# Fitting a nanobody to a bacterial prolyl isomerase

The site on this bacterial peptidyl-prolyl cis-trans isomerase poses a mixed chemical problem. Aromatic and aliphatic side chains offer surface to bury, but they lie among charged residues and exposed loop backbone that need polar partners or water.

Target sequence: MVDQATQGLTNEGLQIETTTEGTGVAAIVGDTVLVHYTGKLDDGTVFDSSVENGRSPIEFTLGQNKVIKGWEQGIVGMKVGEKRHLVIPPALAYGAAGLGSVPPNATLNFDVELVEVVAPSDAAATPPSK

Starting nanobody: QVQLQESGGGLVQAGGSLRLSCAASGITSDVYYVAWYRQTPGKQRERIAIINLDGSIDYVDSVKGRFTISRDDAKNTMYLQMNSLIPEDTAVYYCNLALNYVSPDSVFWGRGTQVTVSS

Predicted structure:
Amino acid sequence: MVDQATQGLTNEGLQIETTTEGTGVAAIVGDTVLVHYTGKLDDGTVFDSSVENGRSPIEFTLGQNKVIKGWEQGIVGMKVGEKRHLVIPPALAYGAAGLGSVPPNATLNFDVELVEVVAPSDAAATPPSK
Amino acid sequence: QVQLQESGGGLVQAGGSLRLSCAASGITSDVYYVAWYRQTPGKQRERIAIINLDGSIDYVDSVKGRFTISRDDAKNTMYLQMNSLIPEDTAVYYCNLALNYVSPDSVFWGRGTQVTVSS
Repeated sequence: MVDQATQGLTNEGLQIETTTEGTGVAAIVGDTVLVHYTGKLDDGTVFDSSVENGRSPIEFTLGQNKVIKGWEQGIVGMKVGEKRHLVIPPALAYGAAGLGSVPPNATLNFDVELVEVVAPSDAAATPPSK
Repeated sequence: QVQLQESGGGLVQAGGSLRLSCAASGITSDVYYVAWYRQTPGKQRERIAIINLDGSIDYVDSVKGRFTISRDDAKNTMYLQMNSLIPEDTAVYYCNLALNYVSPDSVFWGRGTQVTVSS
């Protein structure tokens, strides 16, 4: 049994919508995952994408603060092949400062796909047997 | 490890020109954007020029037509050509780049270089 990520609106203002269901075991904290994404501002401007121009999915370990907070919260519970739309408030992204093409106080709209779990968490593993 | 080093700042008379350079080392993947920021004492940093992931370039209105951002990927160096300088351009100038928009640890800043424009 694996807890699913909350769908809908979280207490911190993250909106999560599953747009394509995945299969298998849900990703948990400690898993190293590969994620494809496209990020847009509210006006539709694409500011980042892993699927355009031959780019690759991003690899990171959930729960290690390697990605913005909205991703940490929004990707836990995804199954391989699942797609989500994430609406990330500024407090879970780049806040009042902004970054690059992301203006101050911007809400970020991400479409994400869990491509693969490349290294499952140790918390889910049985100790090595011979 | 990514490190950024600005150079080319200094004192210049109004109407003059400067070219800032930002040398990057330790880059092992494609860069998602490169940008110049500036900051005057007591104010927040302002992004004044950016080359976006798709290659598009944006400037704030106060520098349009006077400043030109460019990059030389073979040298891992970004430039800011600053023409028709005015005293209001006096600031510390920082180069900035990110390897993506989703990983805060992939965002890098230089130490800054002072530009002073005398009237």

Numbering is sequential along each chain. All structures and outcomes here are computed, with no assay behind them. Each candidate is built on and compared with the best design so far, called the template.

## CDR3 and the target's aromatic pocket

The first swap is asparagine in place of the binder's Tyr101. The tyrosine packs against the target's Phe47, Asp48, Leu99, Gly100 and Val102, and hydrogen-bonds to its Ser101. The predicted interaction loses strength against the template. Asparagine keeps the backbone hydrogen bonds to the target's Asp48 and Tyr94 but loses the Leu99–Val102 loop, probably because it is too short to span the gap.

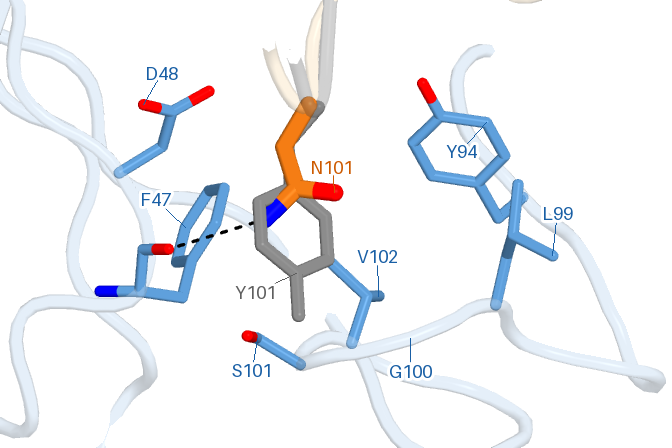
Asparagine (orange) in place of Tyr101 (gray), with target residues including Phe47, Asp48 and Tyr94 in blue. Only one of the repeated predictions is pictured each time, with dashes for its possible hydrogen bonds; only those that persist from model to model count as bonds in the text.

Next come leucine in place of Tyr33, isoleucine in place of Tyr101 and glutamate in place of Pro104. Both tyrosines touch the target's Leu99 and Gly100, and the proline rests on its Val67. The predicted effect is strongly detrimental. Leu33 only grazes Gly100, Ile101 loses most of that loop, and Glu104 contacts the target's Lys66 instead of Val67. Lost aromatic packing is a plausible cause, though no swap is isolated.

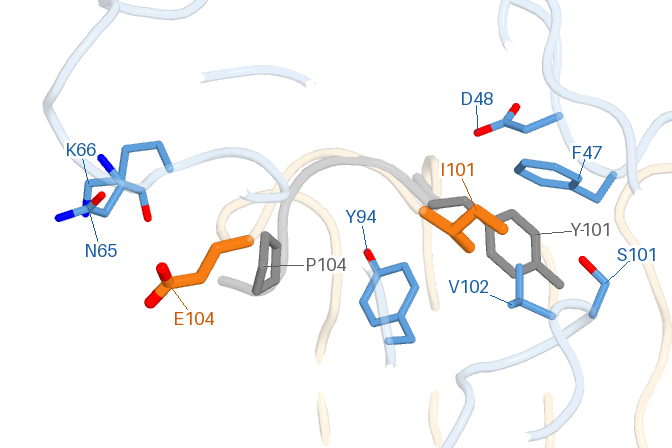
Isoleucine in place of Tyr101 and glutamate in place of Pro104, near the target's Phe47, Asp48 and Lys66.

Now take leucine in place of the binder's Val102, which sits against the target's Tyr37, Trp71 and Phe110 and makes a backbone hydrogen bond with Ile68. This leaves a weaker predicted binder. Leucine keeps those contacts and adds the target's Ile58, but the binder's Tyr101 loses its backbone bond to Asp48. The extra bulk may displace the loop.

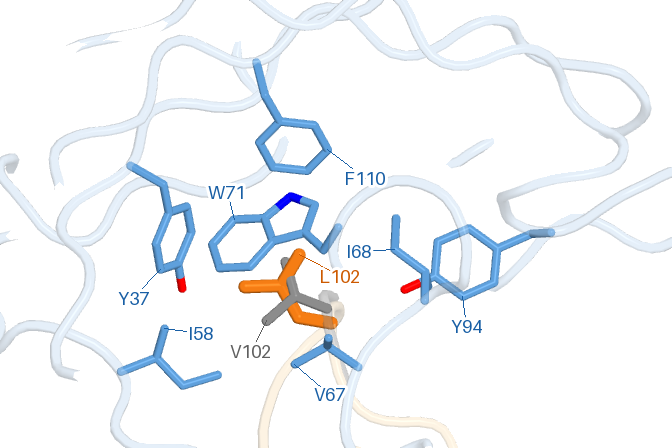
Leucine in place of Val102, among the target's Tyr37, Ile58, Trp71 and Phe110.

Another candidate combines leucine in place of Tyr33, tryptophan in place of the pocket's Val102, and phenylalanine in place of Val107. Tyr33 and Val107 both lean on the target's Leu99. The target is expected to find this a far looser partner. Tryptophan hydrogen-bonds to the target's Tyr37 but misses Phe110, Phe107 adds the target's Tyr94, and Leu33 loses Leu99. Pocket crowding could contribute, but the blame cannot be divided.

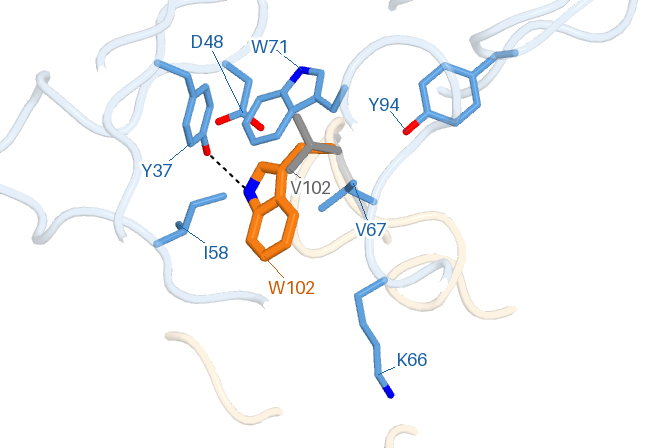
Tryptophan in place of Val102, with the target's Tyr37, Ile58, Val67 and Trp71.

The binder's Asn100 only brushes the target's Tyr37, Asp48 and Ile58. With isoleucine in place of Asn100, computed affinity declines relative to the template. Isoleucine packs on Ile58 and its neighbours gain contacts, while the binder's Tyr33 and Tyr101 lose the target's Leu99 and Gly100, respectively. These trades do not clearly explain the decline.

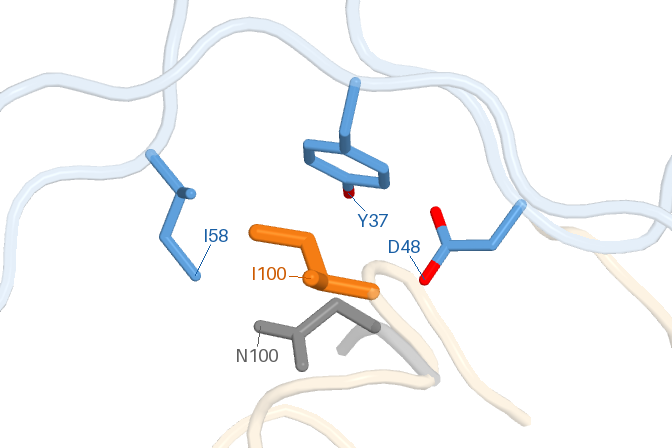
Isoleucine in place of Asn100, beside the target's Tyr37, Asp48 and Ile58.

## CDR2 and CDR1 at the rim

The binder's Leu53, in CDR2, has no consistent contact with the target. Once asparagine in place of Leu53 is in the sequence, predicted affinity is higher, and this becomes the template. Asparagine makes no lasting contact either, but the binder's Val102 now also packs on the target's Ile58 and Val67. The benefit seems indirect, perhaps a small change in seating.

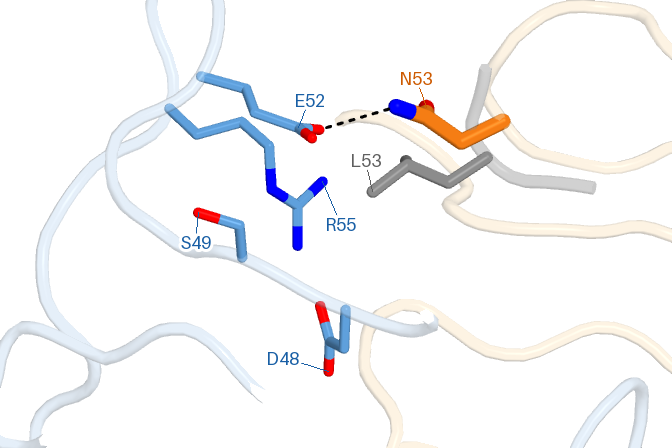
Asparagine in place of Leu53, with the target's Asp48, Glu52 and Arg55.

Serine in place of Val31 changes a CDR1 residue that also stays clear of the target. The modelled interaction loses strength against the template. Ser31 engages the target's Arg55 and the binder's Tyr33 picks up Asp48, while its Tyr32 loses the target's Phe47, Asp48 and Ser49. CDR1 appears to shift into a less favorable arrangement.

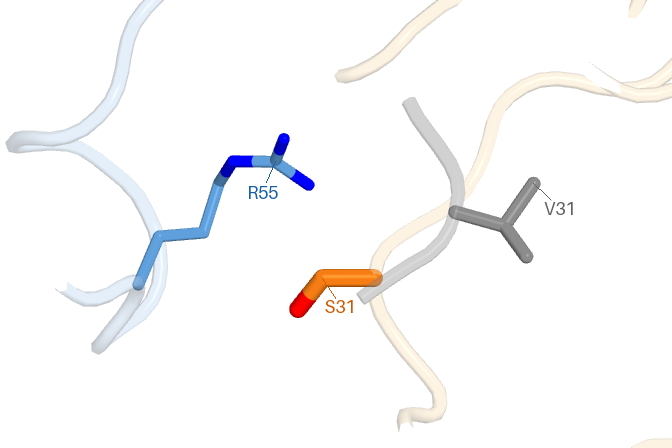
Serine in place of Val31 near the target's Arg55, with the old binder laid onto the new pose.

## The CDR3 tip and the target's Ser101 loop

Three CDR3 swaps come together: tryptophan in place of Asn100, glycine in place of Pro104 and leucine in place of Val107. The asparagine makes only glancing contacts, while the proline and valine pack on the target's Val67 and Leu99. The computed effect is severely detrimental. No reliable pose emerges, so added bulk and a floppier loop are only possible causes.

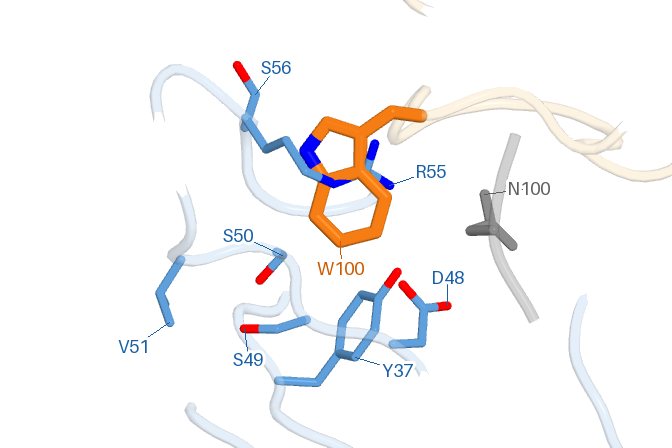
Tryptophan in place of Asn100, laid onto the earlier design's pose near the target's Tyr37, Asp48 and Arg55.

The next candidate has arginine in place of the binder's contact-free Asn53, phenylalanine in place of the loop-touching Tyr101, and lysine in place of the pocket's Val102. This leaves a much weaker predicted binder. Its placement is too uncertain to read contacts from. Burying lysine's charge among aromatic rings would be costly, although that swap is not tested alone.

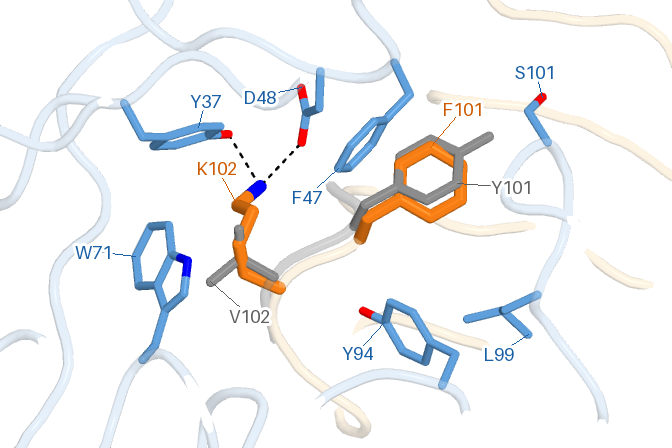
Phenylalanine in place of Tyr101 and lysine in place of Val102, with the target's Tyr37, Phe47 and Trp71.

The binder's Asn52 hydrogen-bonds to the target's Ser101. With histidine in place of Asn52, the target is predicted to find a looser partner. Histidine hardly reaches Ser101, and the binder's Tyr32 loses the target's Phe47. In this template, the ring seems poorly placed to keep the hydrogen bond.

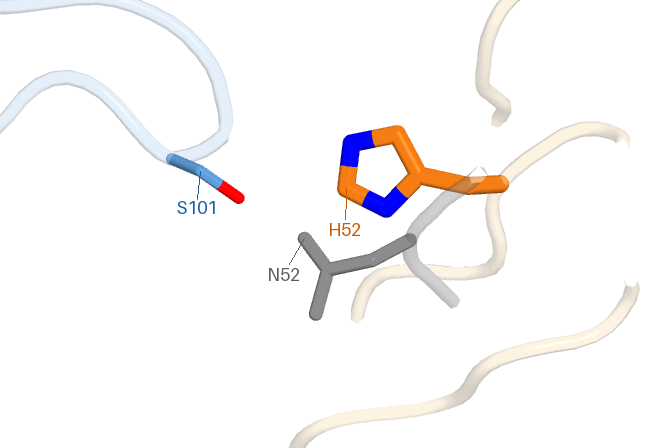
Histidine in place of Asn52, beside the target's Ser101.

Now consider histidine in place of Asn100, phenylalanine in place of Tyr101 and asparagine in place of Val102. These binder positions respectively skim the target's Asp48, pack on its Phe47 and fill the pocket at Trp71. In silico, affinity falls far below the template's. The model cannot settle on a pose. An amide in a hydrophobic pocket is a reasonable suspect, but the swaps cannot be separated.

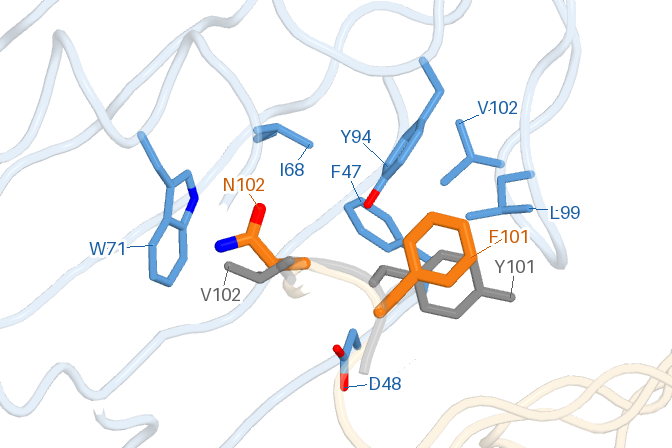
Phenylalanine in place of Tyr101 and asparagine in place of Val102, near the target's Phe47, Ile68 and Trp71.

Tyrosine in place of the binder's Val102 changes only the residue packed against the target's Tyr37, Ile58, Val67, Trp71 and Phe110. Once it is in the sequence, expected affinity is much lower. Tyrosine loses Val67 and Phe110, and other binder contacts with the target's Arg55 and Ser101 disappear. As with leucine, the side chain is probably too large to seat properly.

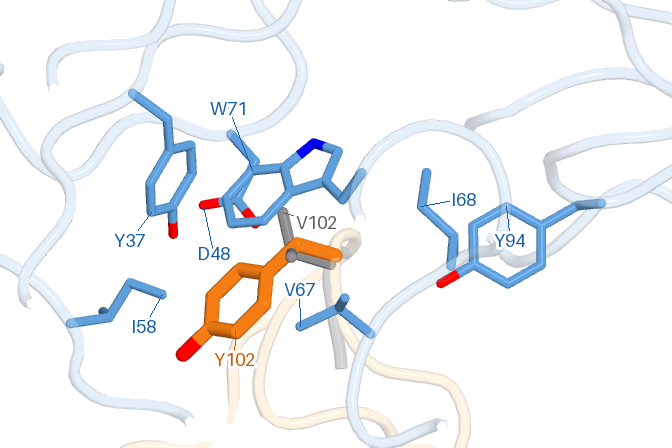
Tyrosine in place of Val102, among the target's Tyr37, Ile58, Val67 and Trp71.

## Around the target's Asp48, Asn53 and Ser101

The binder's Tyr32 packs on the target's Phe47, Asp48 and Arg55 and hydrogen-bonds to the Ser49 backbone. With methionine in place of Tyr32, the predicted interaction gains strength, and this becomes the template. Methionine keeps only Asp48, and the binder's Tyr101 loses the target's Gly100. The contacts do not explain the gain, though a flexible side chain may fit this edge with less strain.

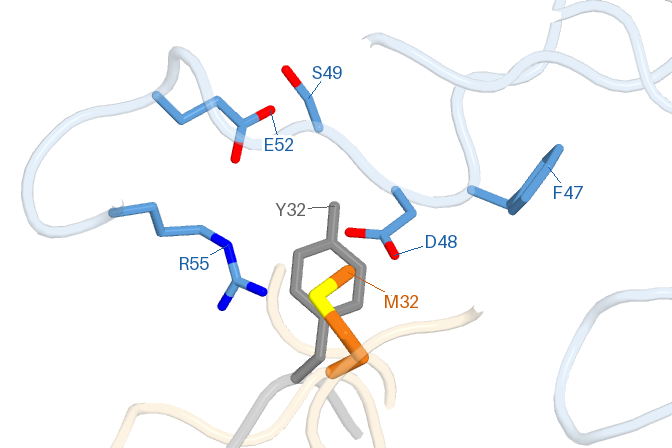
Methionine in place of Tyr32, with the target's Phe47, Asp48, Ser49 and Arg55.

Next is tyrosine in place of the binder's Asn53, which still lacks a steady partner. The predicted effect is neutral, so the template stays. Tyrosine packs on and hydrogen-bonds to the target's own Asn53. At the rim, such a bond may do little more than replace one with water.

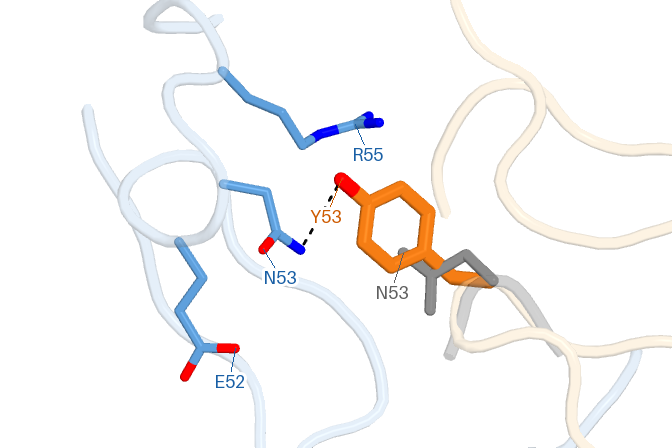
Tyrosine in place of the binder's Asn53, near the target's Glu52, Asn53 and Arg55.

Another combination brings histidine in place of Asn52, tyrosine in place of Asn53 and phenylalanine in place of Tyr101. In the template, Asn52 and Tyr101 both hydrogen-bond to the target's Ser101, while the binder's Asn53 is free. The trio leaves a stronger predicted binder and is carried forward. His52 now both packs on and hydrogen-bonds to Ser101, and Tyr53 rests on the target's Asn53. Phe101 gives up the hydroxyl's bond but adds packing on the target's Tyr94 and Ser101.

Removing that hydroxyl might let Ser101 settle against histidine, but no swap can be credited alone. Histidine by itself was unfavorable in an earlier template, tyrosine was neutral, and phenylalanine had appeared only alongside changes at position 102.

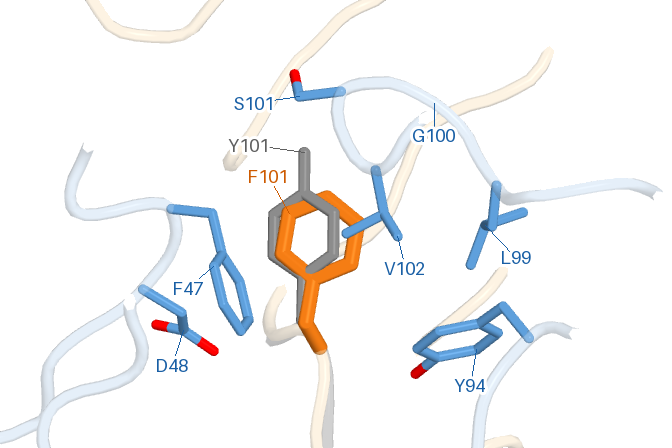
Phenylalanine in place of Tyr101, with the target's Phe47, Tyr94, Leu99 and Ser101.

## What this target wants

That last candidate is the best overall, with a confidently modelled interface and far better predicted binding than the start. It carries Met32, His52, Tyr53 and Phe101.

Final sequence: QVQLQESGGGLVQAGGSLRLSCAASGITSDVMYVAWYRQTPGKQRERIAIIHYDGSIDYVDSVKGRFTISRDDAKNTMYLQMNSLIPEDTAVYYCNLALNFVSPDSVFWGRGTQVTVSS

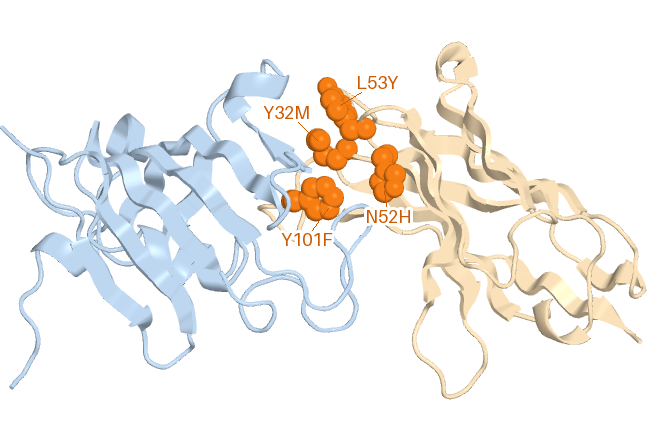
The final complex, with the target pale blue, the binder pale orange and side chains that differ from the start as orange spheres.

The predictions favor an interface centred on binder positions 101 and 102. Position 101 suits an aromatic ring reaching from the target's Phe47 and Asp48 to its Leu99–Val102 loop. Position 102 suits compact, hydrophobic valine in the pocket around the target's Trp71. Both also anchor CDR3 through backbone hydrogen bonds.

Around them, the predictions favor methionine over tyrosine at 32 and a hydrogen-bonding side chain at 52 that reaches the target's Ser101, with histidine favored only alongside Tyr53 and Phe101. Position 53 accepts asparagine or tyrosine. The binder's framework Tyr37 and Arg47 hold the target's Gly100 backbone, and its Asp105 forms a salt bridge with Lys66, though none of these is varied.

Avoid larger side chains at 102, a short polar one at 101, isoleucine at 100 and serine at 31. Charged or polar residues at 102 also look risky, on evidence from combined swaps only. Judge each swap by the whole interface, since added contacts often accompany weaker predicted binding.